# Antibody mutants against a Parcubacteria phosphohexomutase domain protein

The target is an alpha-D-phosphohexomutase alpha/beta/alpha domain-containing protein from the Parcubacteria group.

Target sequence: MAEIFRANDIRGLYLSEINKALAFKVGEALANIFADGIVVIAHDARRGAKVLTEALVEGFQRGWKEQRKIHALKIIGLATTPMFYFFVNRFKASGGVMVTASHNPPEYNGFKIVKEGAVVLSPAIIKESIRN

Starting VH and VL, each numbered sequentially: VH: EVQLQESGPSLVKPSQTLSLTCSVTGDSITEDEWSWIRKFPGNKLEYMGYIEVEGDAKYHPSLKSRISITRDTSKNQYYLQLNSVTTEDTATYYCARSNMRYWGQGTSVTVSS VL: DIVLTQSPATLSVTPGDSVSLSCRASQSVDKFFHWYQQKSHESPRLLIKYIVLQESGIPSRFSGSGSGTDFTLSINSVETEDFGMYFCQQDYVFPYTFGGGTKLEIK

Folding the sequences together gives this model.
Amino acid sequence: MAEIFRANDIRGLYLSEINKALAFKVGEALANIFADGIVVIAHDARRGAKVLTEALVEGFQRGWKEQRKIHALKIIGLATTPMFYFFVNRFKASGGVMVTASHNPPEYNGFKIVKEGAVVLSPAIIKESIRN
Amino acid sequence: EVQLQESGPSLVKPSQTLSLTCSVTGDSITEDEWSWIRKFPGNKLEYMGYIEVEGDAKYHPSLKSRISITRDTSKNQYYLQLNSVTTEDTATYYCARSNMRYWGQGTSVTVSS
Amino acid sequence: DIVLTQSPATLSVTPGDSVSLSCRASQSVDKFFHWYQQKSHESPRLLIKYIVLQESGIPSRFSGSGSGTDFTLSINSVETEDFGMYFCQQDYVFPYTFGGGTKLEIK
């Protein structure tokens, strides 16, 4: 539970820790954090990438439901982390989320969160809104 | 784009095994979760279970002793087996993608002697 | 198991009427609550997801509201193509469950 929120990303065991419900809540929370504009979404080839990405997108949509601002998702699909950073900058995005667990064993997944400029955003900023 | 189609027998005798196939086109079954749902006479829906990305299945507790959901990734198909059927298993059976945006057309199965 | 109780079981209306369909959960389902329509001889069709998000291609006369355990599907100015069955569904806690349905029929 608490150990999935790391210094630079969210990660843990796919299904038991990192699942559709969490992905939805991450998206919903970040919808309230990111400024107006484009949010880039990407994933790597890990287990559950598509399932988690869909839930994440739906979370953004739910969080944006009550907002009267311009929002757009740029879903780039399968990408490497450097490609993800490139597109965040290329689109001048206000933020981005990559569904990945970097070098962890194959049964792990997670979320890497960046703000404008592809600067890492600590998941601590959304930890409390997800826990309750 | 994503399409699902159920196939299998329309009539099964009590105590036999019901076997159904869901054929999926427009997406790979290894990249999502896939469900079986049934609708009984009287319009009651039951979520029977699903097969997750890893190939493991989750089953409704009332069915867990006699249900099996499996897949064949080379054919892009997944399957339902329901053992020891009774007349109370008479229903329309649907396959669906786990977010239930995409459903098959349904296949009517009657369990009768 | 989370029980979803829909009411009324049958709702008889004239085209043009506005109606509300109720679904009550036996415990909180957070926002993991959805509405489906099923017309005769068709598969179920997702209408509203996550309580309030209208699925793509669904007419604007359909809307959802509620929270926690009490949920409502509203149809402003019912059209003849809207008659059929309506089901609520939760996917918060497995096993996922459906309500018993509300039949919307012509008066």
């Amino acid at each position: 539970m608490a150990e999935i929120f790391r210094a630079n990303d969210i990660r843990g065991l796919y299904l038991s820790e990192i699942n559709k419900a969490l992905a939805f809540k991450v998206g919903e929370a970040l919808a309230n954090i990111f400024a107006d504009g484009i949010v880039v979404i990407a994933h790597d080839a890990r287990r559950g990438a598509k399932v988690l990405t869909e839930a994440l997108v739906e979370g953004f949509q739910r969080g944006w439901k009550e907002q009267r601002k311009i929002h757009a998702l740029k879903i780039i699909g399968l990408a490497t982390t450097p490609m993800f950073y490139f597109f965040v900058n290329r689109f001048k995005a206000s933020g981005g989320v990559m569904v990945t667990a970097s070098h962890n064993p194959p049964e792990y997944n997670g979320f890497k969160i960046v703000k404008e400029g592809a600067v890492v955003l600590s998941p601590a900023i959304i930890k409390e809104s997800i826990r309750n | 784009e994503v399409q699902l189609q159920e196939s299998g027998p329309s009539l099964v005798k009590p105590s036999q095994t019901l076997s159904l196939t869901c054929s999926v086109t427009g997406d790979s079954i290894t990249e999502d979760e896939w469900s079986w749902i049934r609708k009984f006479p009287g319009n009651k829906l039951e979520y029977m279970g699903y097969i997750e990305v890893e190939g493991d299945a989750k089953y409704h507790p009332s069915l867990k002793s006699r249900i099996s959901i499996t897949r064949d990734t080379s054919k892009n198909q997944y399957y339902l087996q329901l053992n020891s059927v009774t007349t109370e298993d008479t229903a329309t059976y649907y396959c669906a993608r786990s977010n239930m945006r995409y459903w098959g057309q349904g296949t009517s199965v009657t369990v009768s002697s | 198991d989370i029980v979803l109780t829909q009411s009324p079981a049958t709702l008889s209306v004239t085209p043009g009427d506005s109606v509300s369909l109720s679904c009550r959960a036996s415990q909180s389902v957070d926002k993991f609550f959805h509405w489906y329509q099923q017309k005769s001889h068709e598969s179920p069709r997702l209408l509203i997801k996550y309580i309030v998000l209208q699925e793509s291609g669904i007419p604007s006369r359909f809307s959802g509201s509620g929270s926690g355990t009490d949920f409502t599907l509203s149809i402003n100015s019912v059209e003849t193509e809207d008659f059929g069955m309506y089901f609520c569904q939760q996917d918060y806690v497995f096993p996922y469950t459906f309500g018993g349905g509300t039949k919307l029929e012509i008066k």

Every structure and outcome here is a model's prediction, and none comes from an experiment.

## CDR-L2 and CDR-H3

Is VL V52I bad news for binding? No, predicted binding rises, and this mutant becomes the current lead. In CDR-L2, Val52 rests against the target's Arg62 and Lys65. Isoleucine keeps both contacts and reaches Glu66, while VL Phe32 picks up target Lys25. Arginine and lysine have long hydrocarbon stems beneath their charged tips, and a slightly larger aliphatic side chain probably fits them better.

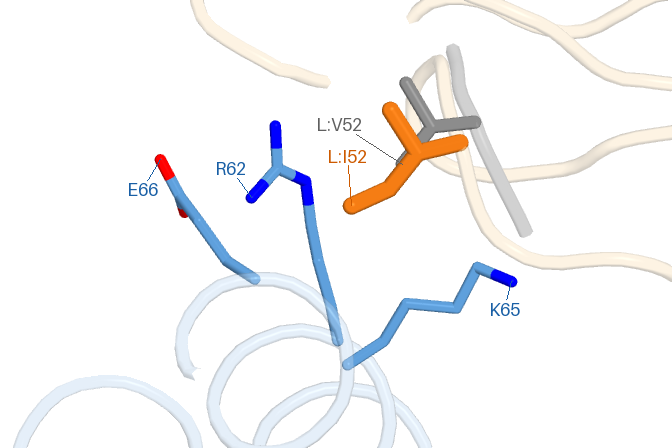
VL V52I beside target Arg62, Lys65 and Glu66, with the old side chain gray, the new one orange and the target's residues blue. Throughout, dashed lines are the polar contacts of just the one model drawn; some don't hold up in repeat predictions, and the text doesn't count them.

Does VH N99L make the current lead stickier to the target? No, it is predicted to be less sticky, so Asn99 stays. This CDR-H3 asparagine hydrogen-bonds to the target's Glu54. Leucine has no polar group to offer and only grazes target Lys20 and Glu58. The likely cost is a lost hydrogen bond with little packing in return.

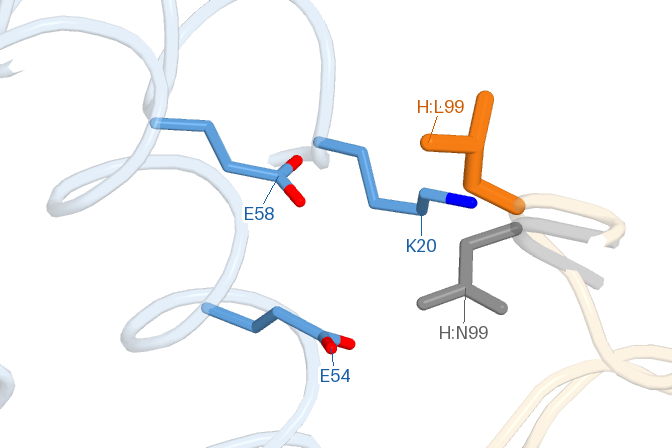
VH N99L with target Lys20, Glu54 and Glu58.

## CDR-H1 and CDR-H2

Were the binder to carry VH D32F, how would it fare against the current lead? Likely better, and the mutation is carried forward. Asp32 in CDR-H1 puts a negative charge near the target's Glu54, which is also negative. Phenylalanine removes that charge and lies against target Lys50. Relief of repulsion and new packing may both contribute.

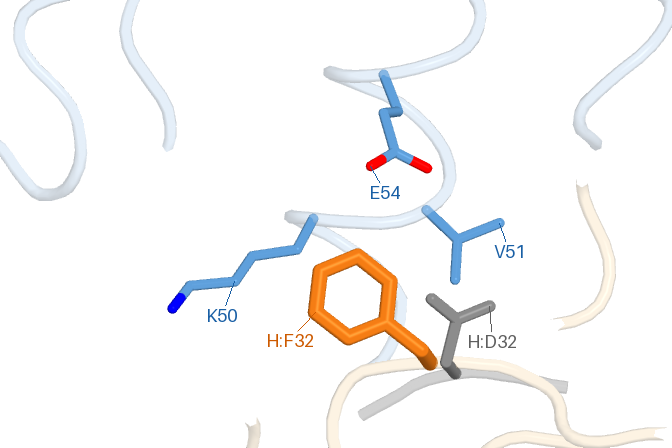
VH D32F with target Lys50, Val51 and Glu54.

Is VH K58Q bad news for binding? No, the prediction is neutral, and the lead keeps Lys58. Neither lysine nor glutamine at this CDR-H2 position makes lasting contact with the target, which probably explains why the charge matters so little.

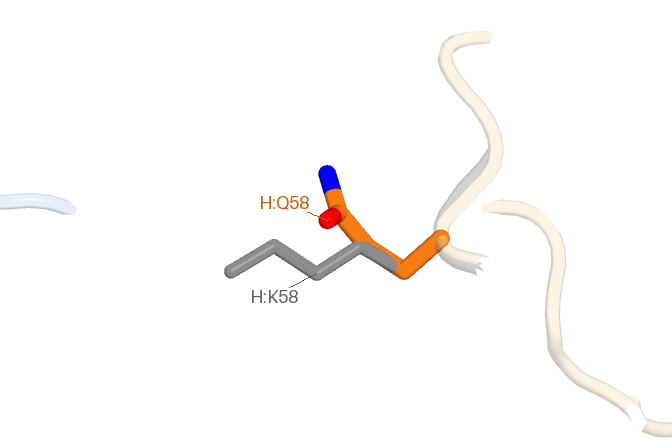
VH K58Q, with no target residue near enough to be drawn.

Does VH E31D/VH E54F/VL E55D make the binder stickier? Yes, it is predicted to be stickier, and all three mutations enter the lead. In CDR-H1, Asp31 packs against target Lys50 and forms a salt bridge with it, just as glutamate did. VL position 55, in CDR-L2, has no stable target contact before or after.

The clearest change is in CDR-H2. In the preceding lead, VH Glu54 only brushes the target's Tyr14, whereas Phe54 packs against both Tyr14 and Arg47. Nearby, VH Thr30 now touches Arg47, and VH Val53 gains contact with Tyr14 and a backbone hydrogen bond to Arg47. Across the interface, VL Tyr50 stops packing on target Arg62 and VL Ile52 loses Glu66. An aromatic ring suits tyrosine and arginine neighbors, so Phe54 is a plausible contributor, but this result belongs to the three mutations together.

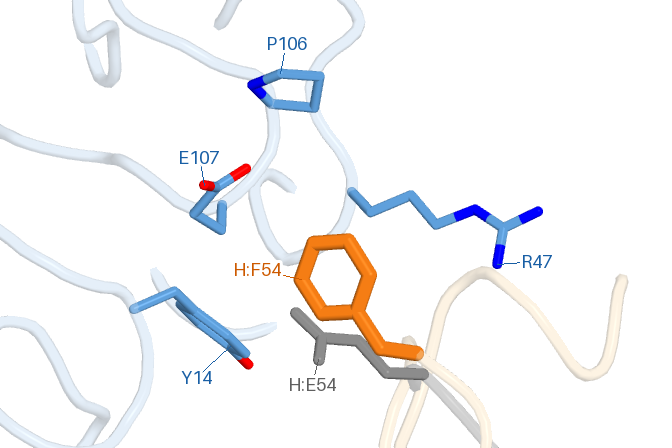
VH E54F with target Tyr14, Arg47, Pro106 and Glu107.

With VH F32Y, how would the binder compare with the current lead? Likely on par, so Phe32 remains. Both rings lie against the target's Lys50, and the added hydroxyl finds no new partner. This CDR-H1 site seems content with either uncharged aromatic.

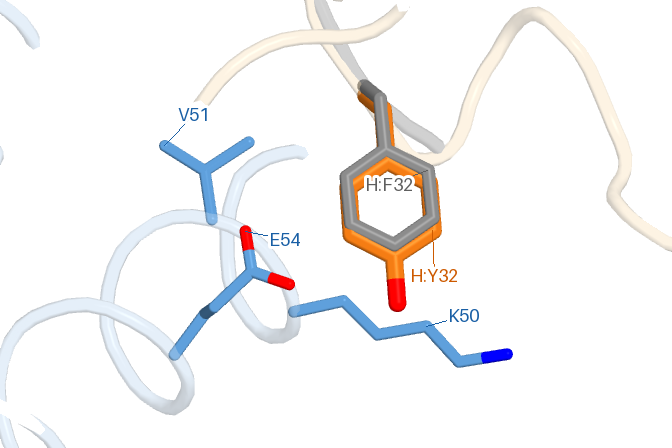
VH F32Y with target Lys50, Val51 and Glu54.

## Around the VL framework and CDR-H1

Does VL K49N spell trouble for binding? No, predicted binding is about unchanged, and Lys49 stays. This framework lysine packs against the target's Glu58 and forms a salt bridge with it. Asparagine offers a hydrogen bond instead, while VH Arg101 in CDR-H3 gains salt bridges to target Glu54 and Glu58. These replacements may make up for the missing lysine.

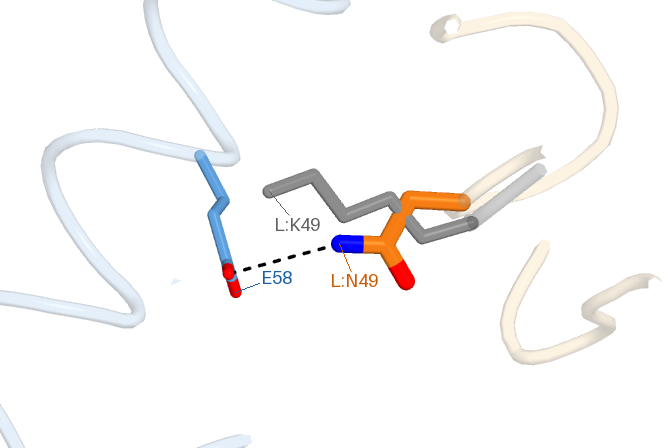
VL K49N with target Glu58.

Does VH D31E make the binder stickier? No, it is modelled as about equally sticky, and the lead keeps Asp31. Either acid packs against target Lys50 and pairs with its charge, perhaps because the flexible lysine accommodates both lengths. Since this mutation reverses one part of the earlier triple mutant, it suggests that E31D contributed little to that gain.

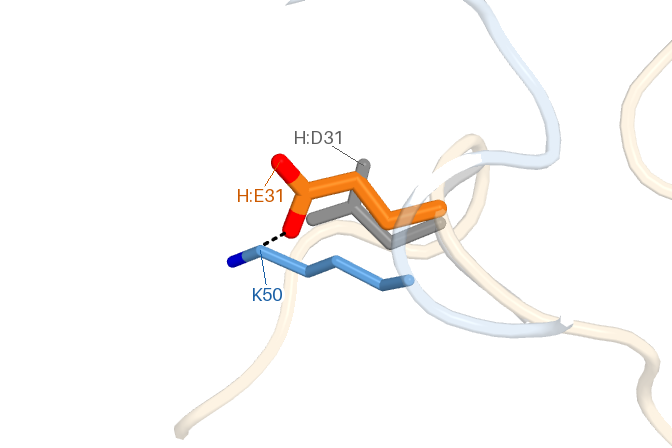
VH D31E with target Lys50.

## The light-chain face and neighboring VH loops

Were the binder to carry VL I52Y, how would it fare? Likely worse than the current lead, which retains Ile52. Tyrosine keeps the contacts with target Arg62 and Lys65, and both packs against and hydrogen-bonds to Glu66. VH Arg101 also gains a salt bridge to target Glu58, and VL Leu53 touches Arg62. These added contacts do not explain the decline. The site may simply suit a medium aliphatic side chain better than a bulky ring.

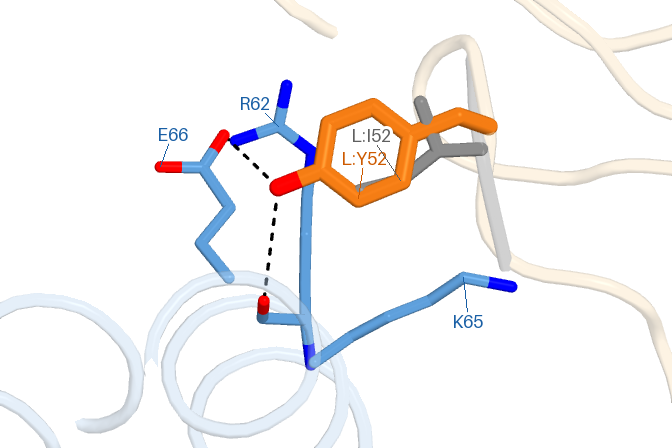
VL I52Y with target Arg62, Lys65 and Glu66.

Is VH V53I/VH F54L/VL K31R bad news for binding? Yes, predicted binding suffers, and none of the three is kept. In CDR-H2, Ile53 retains Val53's packing on target Tyr14, Arg47 and Gly48 and adds Val51, but loses the backbone hydrogen bond to Arg47. Leu54 touches Tyr14 and Arg47, as phenylalanine did, plus Leu15. In CDR-L1, Arg31 repeats the lysine's pattern: it packs on target Phe24, Glu28 and Arg62, pairs with Glu28's charge and sits near Arg62's like charge.

VH Thr30 also loses Arg47, although VH Phe32, VH Glu33 and VL Tyr50 gain packing. A poorer fit around Arg47 could account for the result, but no single mutation can be blamed.

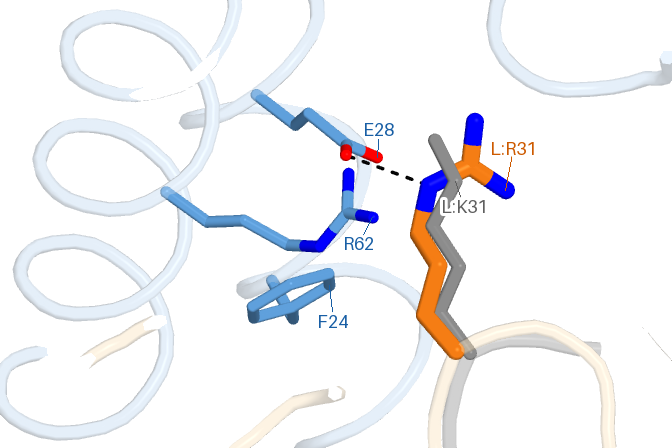
VL K31R with target Phe24, Glu28 and Arg62.

Does VL K49Y make the binder stickier? No, its predicted grip is about the same, so Lys49 stays. Tyrosine still packs against target Glu58 but trades the salt bridge for a hydrogen bond to Gln61. VH Asn99 and Arg101 take up polar contacts with Glu58, and VL Leu53 gains target Arg62. As with asparagine at this framework position, CDR-H3 appears able to compensate.

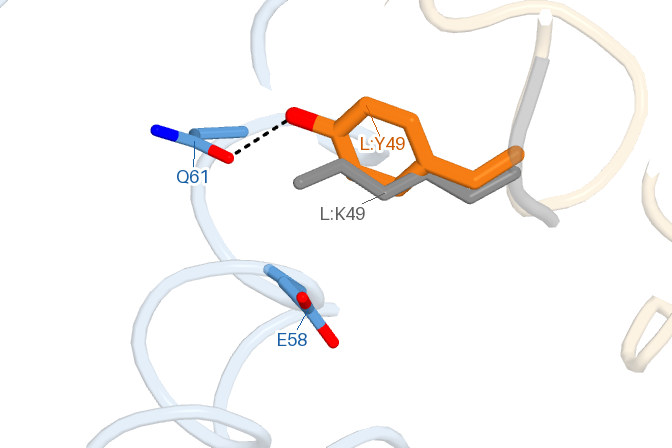
VL K49Y with target Glu58 and Gln61.

With VH R97V, how would the binder compare with the current lead? Likely worse, so Arg97 is retained. This CDR-H3 arginine forms a salt bridge with the target's Glu54, while the short, uncharged valine makes no lasting target contact. A new hydrogen bond from VH Glu33 to target Tyr14 apparently cannot cover the loss. Together with VH N99L, this suggests that target Glu54 needs its polar partners.

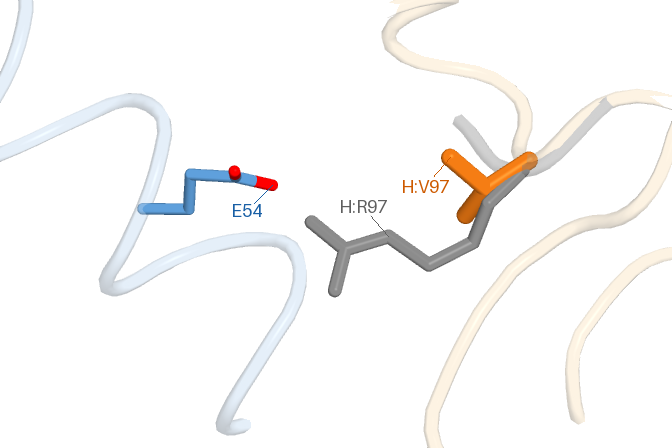
VH R97V with target Glu54.

Does VL F32R/Y50F/I51M spell trouble for binding? Yes, predicted binding suffers badly, and the lead is unchanged. In the lead, Phe32 of CDR-L1 covers the target's Ala21, Phe24 and Lys25. Tyr50 of CDR-L2 packs on target Phe24 and Glu58, hydrogen-bonds to Glu58 and makes a backbone hydrogen bond with Arg62. Its neighbor Ile51 only skims Arg62.

The mutant cannot be placed on the target with confidence, so its contacts are unknown. Arginine would bring positive charge to a partly nonpolar patch beside Lys25, and Phe50 would lack the hydroxyl for Glu58. Either could matter, and Met51 cannot be ruled out.

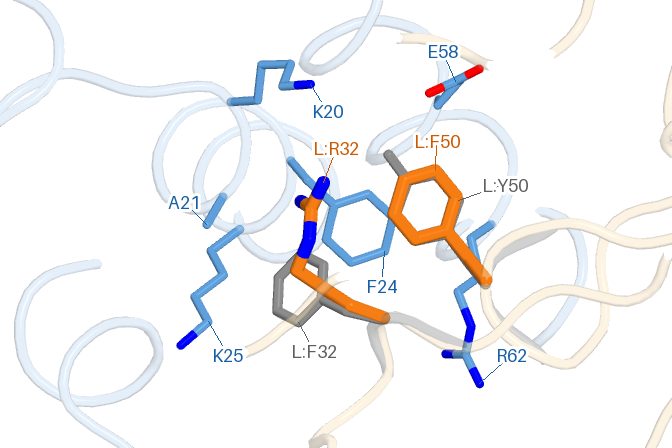
VL F32R/Y50F, with the mutant laid onto the earlier design's pose, near target Lys20, Ala21, Phe24, Lys25, Glu58 and Arg62.

Does VH E52K make the binder stickier? No, it is expected to be less sticky, and Glu52 stays. Both side chains at this CDR-H2 position rest against target Leu15, so the contacts leave the drop unexplained. One possibility is that positive charge is unwelcome on a side of the site that includes the target's Lys20 and Arg47.

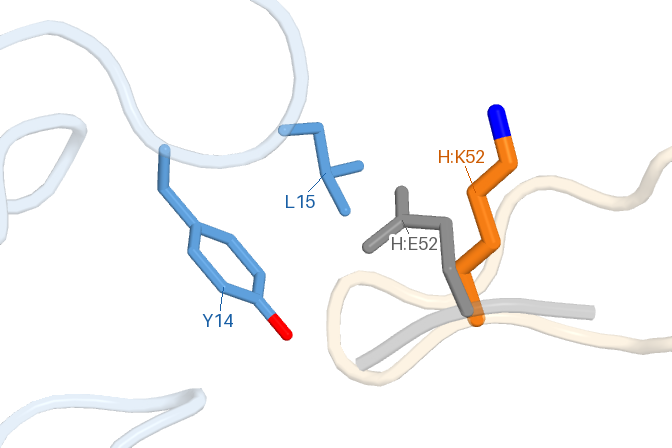
VH E52K with target Tyr14 and Leu15.

Were the binder to carry VL Y50E, how would it fare? Likely worse than the current lead, so Tyr50 is kept. Glutamate preserves the contact with target Phe24 and the backbone hydrogen bond with Arg62. However, it replaces tyrosine's packing and hydrogen bond at target Glu58 with a nearby like charge. VL Lys49 also loses its salt bridge to Glu58, though VH Arg101 gains one. Repulsion and the loss of the ring probably both count.

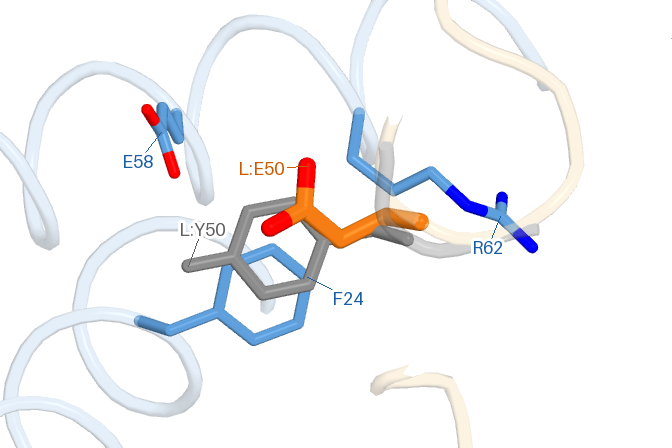
VL Y50E with target Phe24, Glu58 and Arg62.

## The interface as a whole

The best design carries VH E31D/D32F/E54F and VL V52I/E55D. It is predicted to bind far better than the starting antibody, with a confidently modelled interface.

Final sequences: VH: EVQLQESGPSLVKPSQTLSLTCSVTGDSITDFEWSWIRKFPGNKLEYMGYIEVFGDAKYHPSLKSRISITRDTSKNQYYLQLNSVTTEDTATYYCARSNMRYWGQGTSVTVSS VL: DIVLTQSPATLSVTPGDSVSLSCRASQSVDKFFHWYQQKSHESPRLLIKYIILQDSGIPSRFSGSGSGTDFTLSINSVETEDFGMYFCQQDYVFPYTFGGGTKLEIK

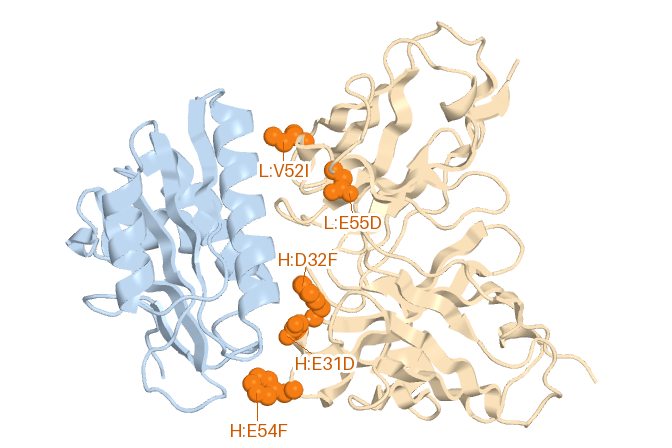
The whole final complex, with the target pale blue, the binder pale orange and side chains that differ from the start shown as orange spheres.

The predictions favor polar partners for the target's helical glutamates: VH Arg97 and Asn99 for Glu54, and VL Tyr50 for Glu58. VL position 49 is more forgiving, accepting lysine, asparagine or tyrosine. Target Lys50 is well served by either acid at VH 31 and by phenylalanine or tyrosine at VH 32, while isoleucine at VL 52 best suits Arg62 and Lys65.

The favored design also places VH Val53 and Phe54 against the target's Tyr14 and Arg47, and VL Phe32 against Phe24, although these were changed only in combinations. Its salt bridges from VH Glu33, VL Asp30 and VL Lys31 to target Lys20, Lys25 and Glu28, respectively, were not tested by removal.

The predictions argue against acids at VH 32 or VL 50, aliphatic replacements at VH 97 or 99, lysine at VH 52 and tyrosine at VL 52. They favor matching each side chain's charge and size to its neighbors over simply adding contacts.